Changing an antibody against a helix-turn-helix protein

The target is a helix-turn-helix domain-containing protein from the bacterial family Pseudonocardiaceae, or possibly one domain of it.

Target sequence: MPPEPIFEAASILGARIRARRGELGISQENLDARTGVHWSYLGQVERGQRNPSLRNILRIAAGLEMDPGDLMRGMPAPPSEDDGNEPPARRPRQS

Starting antibody Fv: VH: EVQLVQSGAEVKKPGSSVKVSCKASGYGATRFIIHWVRQAPGQGLEWIGYITIANGEPKYAQKFQGRVTLTSDKSTSTAYMELSSLRSEDTAVYYCARLSVLALALDVWGQGTTVTVSS VL: DIQMTQSPSSLSASVGDRVTITCRASEHVSVLVSWYQQKPGKVPKLLIYNAANLHEGVPSRFSGSGSGTDFTLTISSLQPEDVATYYCQHDRDLPLTFGQGTRLEIK

The site centers on the target's helical stretch from Glu8 to Leu24, with loop residues such as Arg73 and Gly74 nearby. HC and LC mark the antibody's heavy and light chains, each numbered sequentially; residues they contact belong to the target. All structures and shifts in binding here come from computation, not experiment. Each design is compared with its parent, the best so far, which stays in place unless a design improves on it.

Problem: LC Asn50 rests against Ile12, and LC Asn53 hydrogen-bonds to the Gly74 backbone. What happens with tryptophan in place of Asn50 and leucine in place of Asn53?

Solution: The pair is predicted to be severely damaging, and no reliable complex emerges. Tryptophan may crowd Ile12, and leucine's side chain cannot hydrogen-bond; either could be responsible.

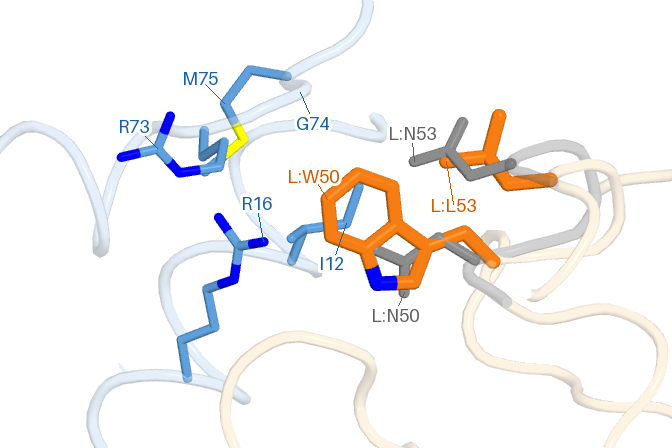
Tryptophan at LC 50 and leucine at LC 53 near target Ile12 and Gly74, with old side chains gray, new ones orange and target residues blue. Each close-up shows one of several predicted models, with close polar atoms joined by dashes; only those that persist from model to model count as bonds in the text.

Problem: HC Val101 nestles among Arg16, Ala19, Arg20 and Glu23. How does threonine fare in its place?

Solution: Severe damage is predicted, with the binding arrangement left uncertain. Threonine nearly matches valine's shape, so its hydroxyl probably suits this spot poorly. Despite their charges, the surrounding side chains have nonpolar stems.

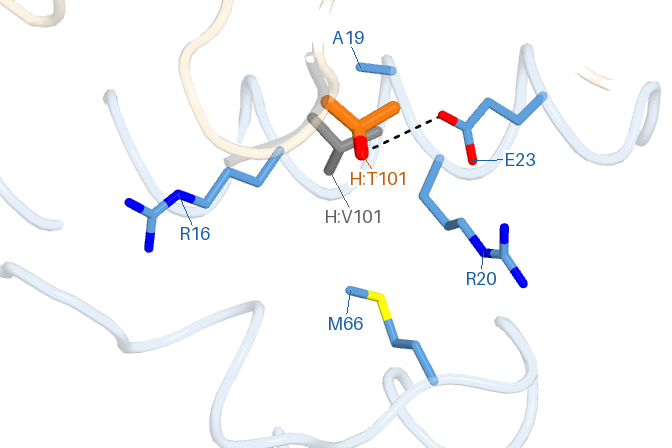
Threonine at HC 101 beside target Arg16, Ala19, Arg20 and Glu23.

Problem: HC Leu104 covers Ile12, Ala15 and Arg16. What does glycine do in its place?

Solution: It is predicted to be very damaging, and the antibody finds no convincing position. Glycine likely uncovers a hydrophobic patch and loosens the loop.

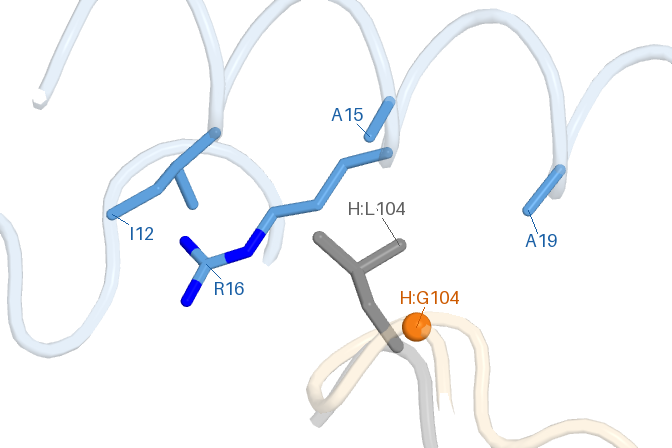
Glycine at HC 104 near target Ile12, Ala15 and Arg16.

Problem: HC Leu102 leans on Arg73, and its backbone hydrogen-bonds to Arg16. LC Val31 touches Glu8 and Ile12. What about glycine in place of Leu102 and isoleucine in place of Val31?

Solution: Together they are predicted to be severely damaging, leaving no dependable structure. Lost packing, a floppier loop or crowding by isoleucine could each contribute.

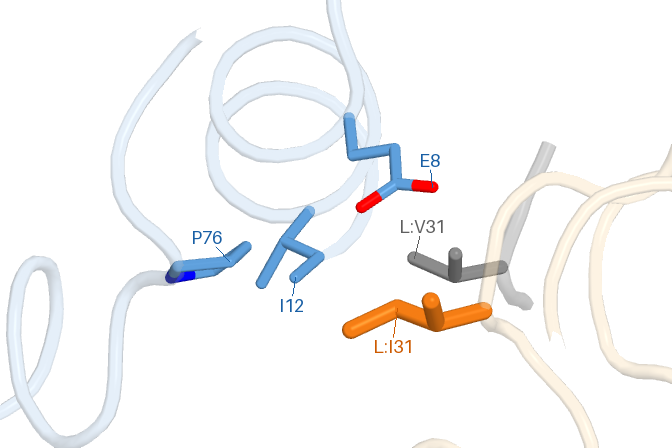
Isoleucine at LC 31 beside target Glu8 and Ile12.

Problem: LC His28 meets Glu4, while LC Leu32 lies against Ser11, Ile12 and Ala15. How do lysine in place of His28 and tyrosine in place of Leu32 fare?

Solution: The prediction is heavy damage, with no trustworthy placement. Lysine should suit an acidic neighbor, so tyrosine's bulk against the helix is a plausible, though untested, cause.

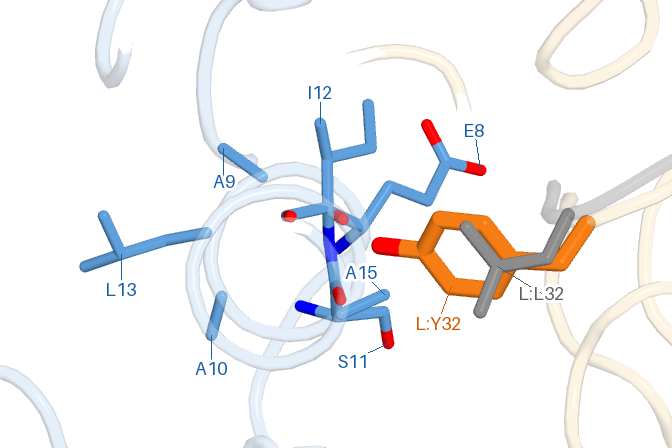
Tyrosine at LC 32, overlaid on the parent's pose, near target Ser11, Ile12 and Ala15.

Problem: HC Leu99 only grazes Ala19 and Glu23. What follows from valine in its place?

Solution: This is predicted to be severely damaging, and the complex becomes uncertain. Such faint contacts hardly explain it; perhaps the shorter side chain supports its own loop less well.

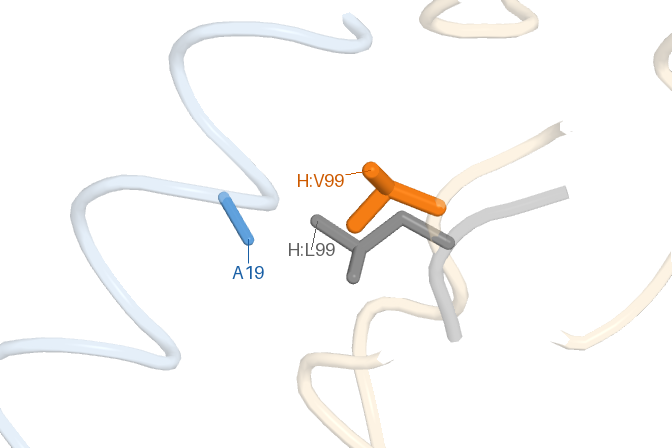
Valine at HC 99 near target Ala19.

Problem: HC Val101 has Arg16 and Arg20 among its contacts, along with Ala19 and Glu23. How does aspartate do in its place?

Solution: Again severe damage is predicted, without a credible binding arrangement. As with threonine, the likely trouble is a polar group where nonpolar packing is needed, and Glu23 may add repulsion.

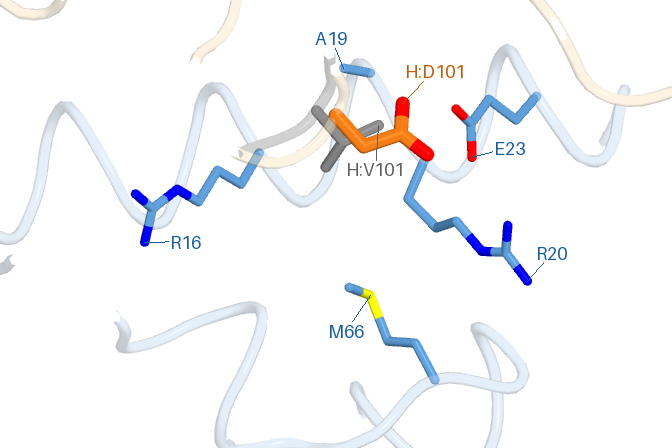
Aspartate at HC 101, overlaid on the parent's pose, among target Arg16, Ala19, Arg20 and Glu23.

Problem: HC Ile33 presses on Ala19, Gly22 and Glu23. What happens with alanine in its place?

Solution: The change is predicted to be strongly advantageous, and this design becomes the parent. Alanine merely brushes Glu23, but HC Tyr50 now rests on Gly22, HC Thr52 hydrogen-bonds to the Glu23 backbone, and the LC Asp91 backbone bonds to Arg18. Lost are the contacts of HC Arg31 with Glu23 and HC Leu104 with Ile12, and LC Asn53's bond to Gly74. Removing bulk seems to let the helix settle into a better fit.

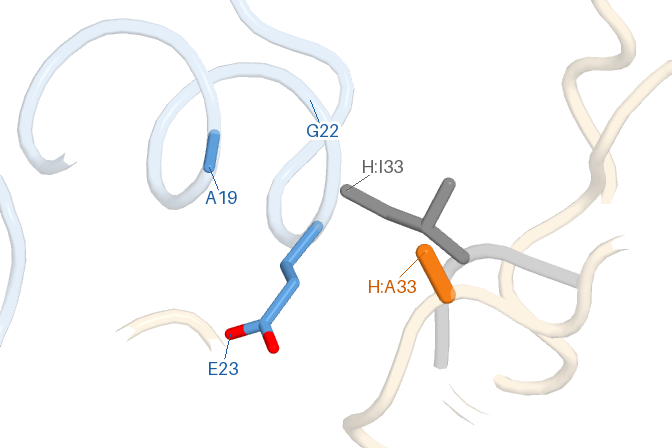
Alanine at HC 33 facing target Ala19, Gly22 and Glu23.

Problem: HC Leu102 holds Arg16 and Arg73, and HC Leu104 covers Ala15 and Arg16. What about proline in place of Leu102 and isoleucine in place of Leu104?

Solution: The combination is predicted to be plainly damaging. Proline keeps both contacts and isoleucine even adds Ile12, so the contacts offer no explanation. Either change might strain the loop.

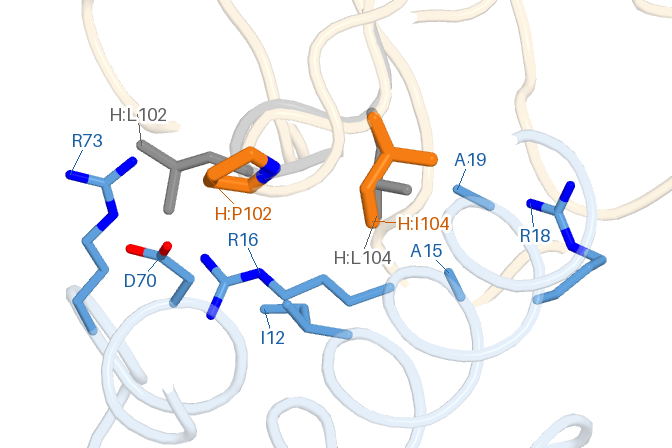
Proline at HC 102 and isoleucine at HC 104 near target Ile12, Ala15, Arg16 and Arg73.

Problem: HC Leu102 bonds to Arg16 through its backbone and lies against Arg73. What does isoleucine alone do in its place?

Solution: It is predicted to be tolerated, with no real gain, so leucine stays. Both contacts persist and Asp70 is added. A similarly sized hydrophobic side chain apparently serves equally well.

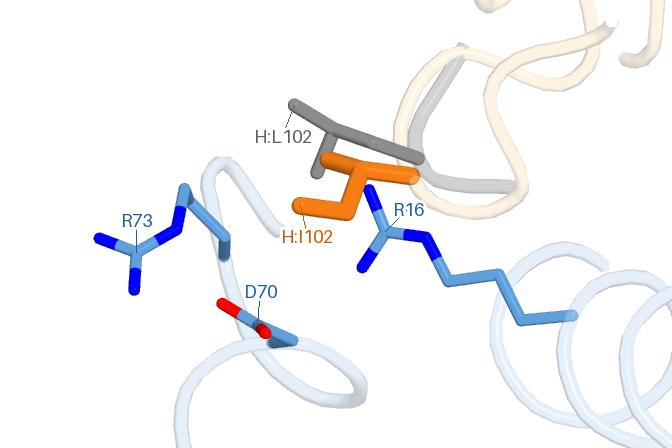
Isoleucine at HC 102 beside target Arg16, Asp70 and Arg73.

Problem: HC Phe32 just skims Glu23. How does leucine fare in its place?

Solution: Clear damage is predicted. Leucine has no lasting target contact, although HC Thr52 and HC Asn55 gain hydrogen bonds to the backbones of Gly22 and Leu24, respectively. The aromatic ring may matter mainly for shaping the antibody's own loop.

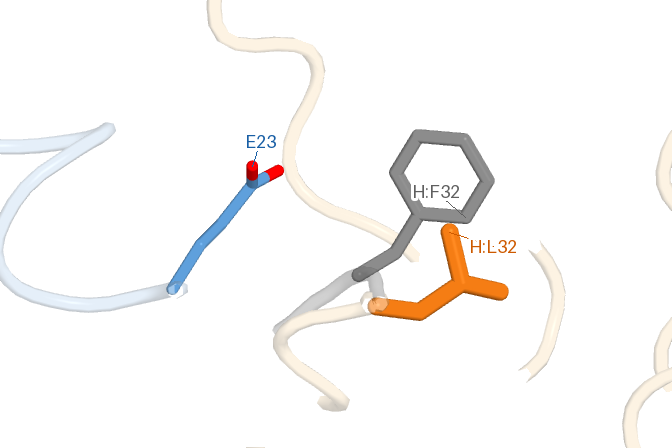
Leucine at HC 32 near target Glu23.

Problem: HC Tyr50 rests on Gly22, and the LC Arg92 backbone hydrogen-bonds to Arg18. What follows from valine in place of Tyr50 and tyrosine in place of Arg92?

Solution: The pair is predicted to be severely damaging. Valine loses touch with the target, and the new tyrosine only brushes Pro5 and Arg18. HC Thr52's bond to Glu23 and LC Asp91's to Arg18 disappear, while HC Asn55 bonds to the Gly22 backbone and HC Leu104 regains Ile12. Either change may have shifted the fit.

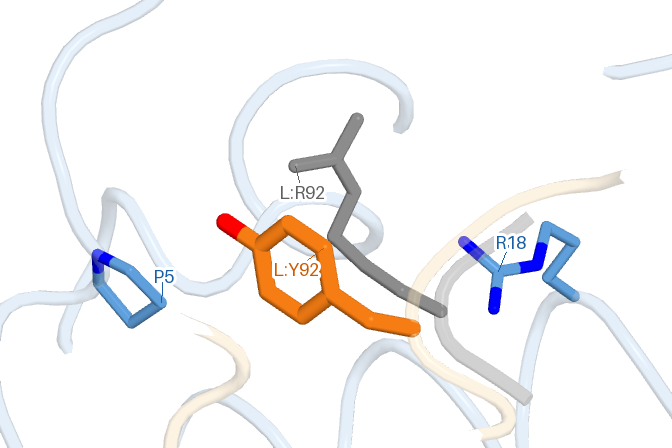
Tyrosine at LC 92 near target Pro5 and Arg18.

Problem: LC Asn53 now only grazes Gly74, while LC Arg92 has its backbone bond to Arg18. What about histidine in place of Asn53 and serine in place of Arg92?

Solution: These are predicted to be tolerated, and the parent stays. Histidine makes no persistent contact, and serine scarcely reaches Arg18. Neither original side chain appears essential, hinting that the previous damage came from losing HC Tyr50 or adding bulk at LC 92.

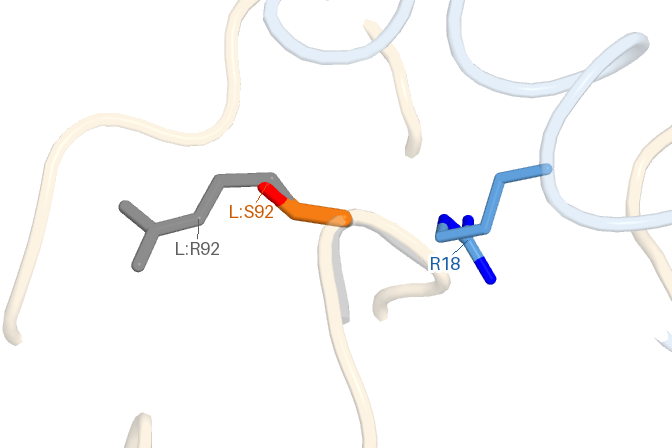
Serine at LC 92 near target Arg18.

Problem: HC Leu102 contacts Arg16 and Arg73, and LC Asn50 contacts Ile12. What happens with isoleucine in place of Leu102 and aspartate in place of Asn50?

Solution: Severe damage is predicted, and no reliable complex forms. Isoleucine alone was tolerated, which points to aspartate. Placing a charge against hydrophobic Ile12 is probably costly.

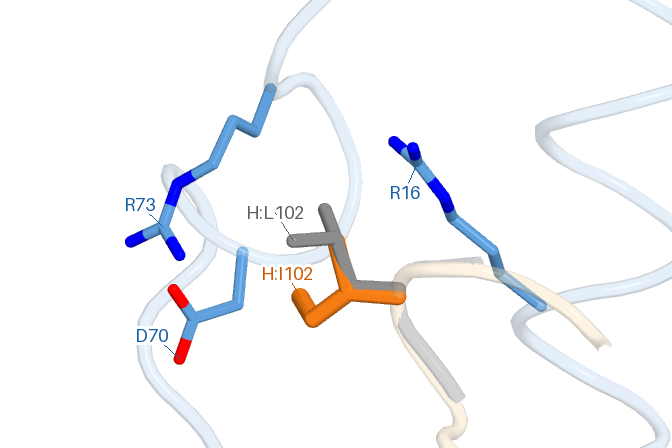
Isoleucine at HC 102 with target Arg16, Asp70 and Arg73.

Problem: HC Glu57 lightly touches Gly25, as HC Leu99 does Ala19 and Glu23. How do lysine in place of Glu57 and phenylalanine in place of Leu99 fare?

Solution: The pair is predicted to be clearly advantageous and gives the new parent. Lysine lies along Gly25 and hydrogen-bonds to its backbone, phenylalanine sits against Ala19, and HC Asn55 gains a bond to the Leu24 backbone. Lysine can donate to carbonyls exposed past the helix's end, and the ring may fill space that valine could not. Their shares of the gain are unknown.

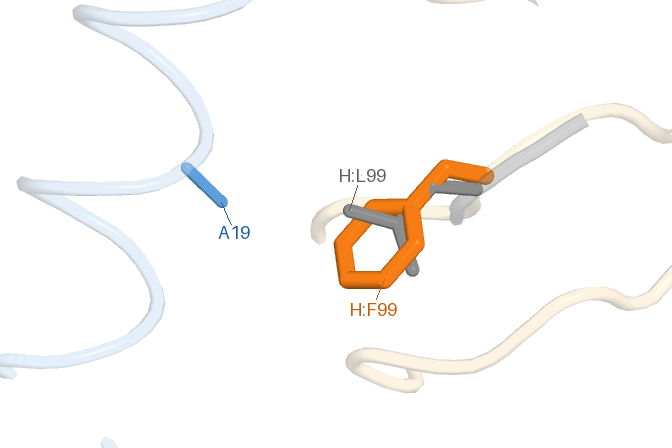
Phenylalanine at HC 99 beside target Ala19.

Problem: HC Lys57 lies along Gly25 and bonds to it, and LC Leu32 covers Ile12 and Ala15. What about arginine in place of Lys57 and aspartate in place of Leu32?

Solution: This is predicted to be highly damaging, with the antibody's position unresolved. Arginine preserves the charge, so suspicion falls on aspartate against a nonpolar patch, though neither was tried alone.

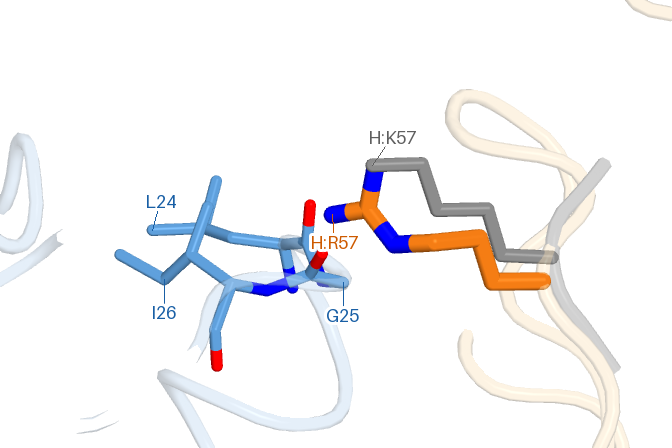
Arginine at HC 57, overlaid on the parent's pose, near target Leu24, Gly25 and Ile26.

Problem: LC Ala52 has no lasting target contact. What does asparagine do in its place?

Solution: It is predicted to be tolerated and is not carried forward. Asparagine also stays clear of the target, which likely explains the neutral result.

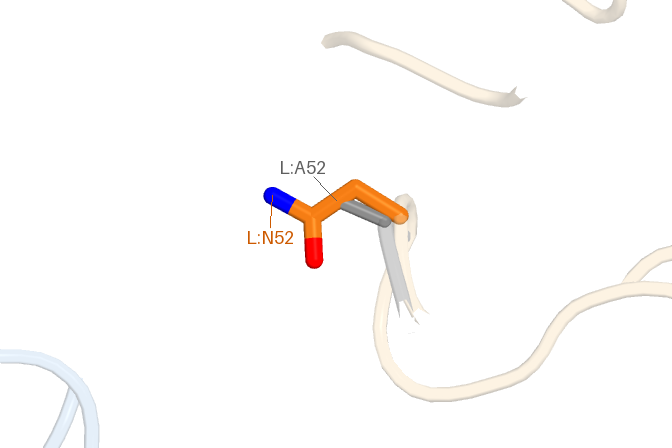
Asparagine at LC 52, with no target residue close enough to draw.

The best design has alanine in place of HC Ile33, lysine in place of HC Glu57 and phenylalanine in place of HC Leu99. It is predicted to bind far better than the starting antibody, with a confidently modelled interface.

Final sequence: VH: EVQLVQSGAEVKKPGSSVKVSCKASGYGATRFAIHWVRQAPGQGLEWIGYITIANGKPKYAQKFQGRVTLTSDKSTSTAYMELSSLRSEDTAVYYCARFSVLALALDVWGQGTTVTVSS VL: DIQMTQSPSSLSASVGDRVTITCRASEHVSVLVSWYQQKPGKVPKLLIYNAANLHEGVPSRFSGSGSGTDFTLTISSLQPEDVATYYCQHDRDLPLTFGQGTRLEIK

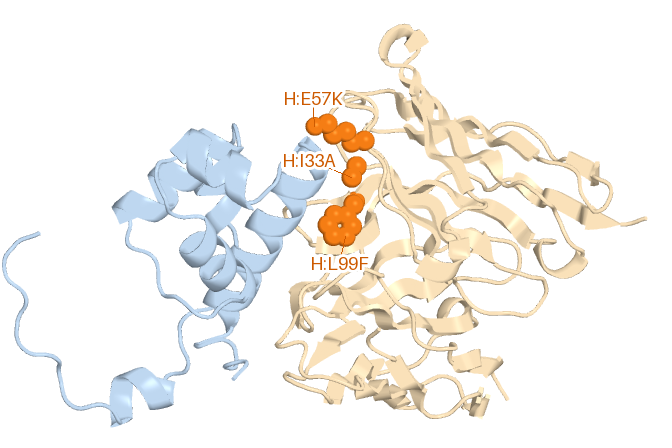
The final complex, target pale blue and antibody pale orange, with side chains that differ from the start as orange spheres.

Against this target, the predictions favor close, nonpolar packing along the helix. HC Val101 lies among Arg16, Ala19 and Arg20, HC Leu104 covers Ala15 and Arg16, and leucine or isoleucine at HC 102 meets Arg73. LC Val31, LC Leu32 and uncharged LC Asn50 surround Ile12. A small side chain at HC 33 is strongly favored, apparently letting HC Tyr50 reach Gly22, and phenylalanine suits HC 32.

Hydrogen bonds complete the predicted interface: HC Thr52, Asn55 and Lys57 engage the target backbone from Glu23 to Gly25, and LC Ser30 engages Ser11. Antibody backbone holds Arg16 through HC 102 and Arg18 through LC 91 and 92. Lysine at HC 57 and phenylalanine at HC 99 are favored as a pair.

The predictions argue against polar side chains at HC 101, shrinking HC 99 or HC 104, and probably charge or extra bulk facing Ile12 and Ala15.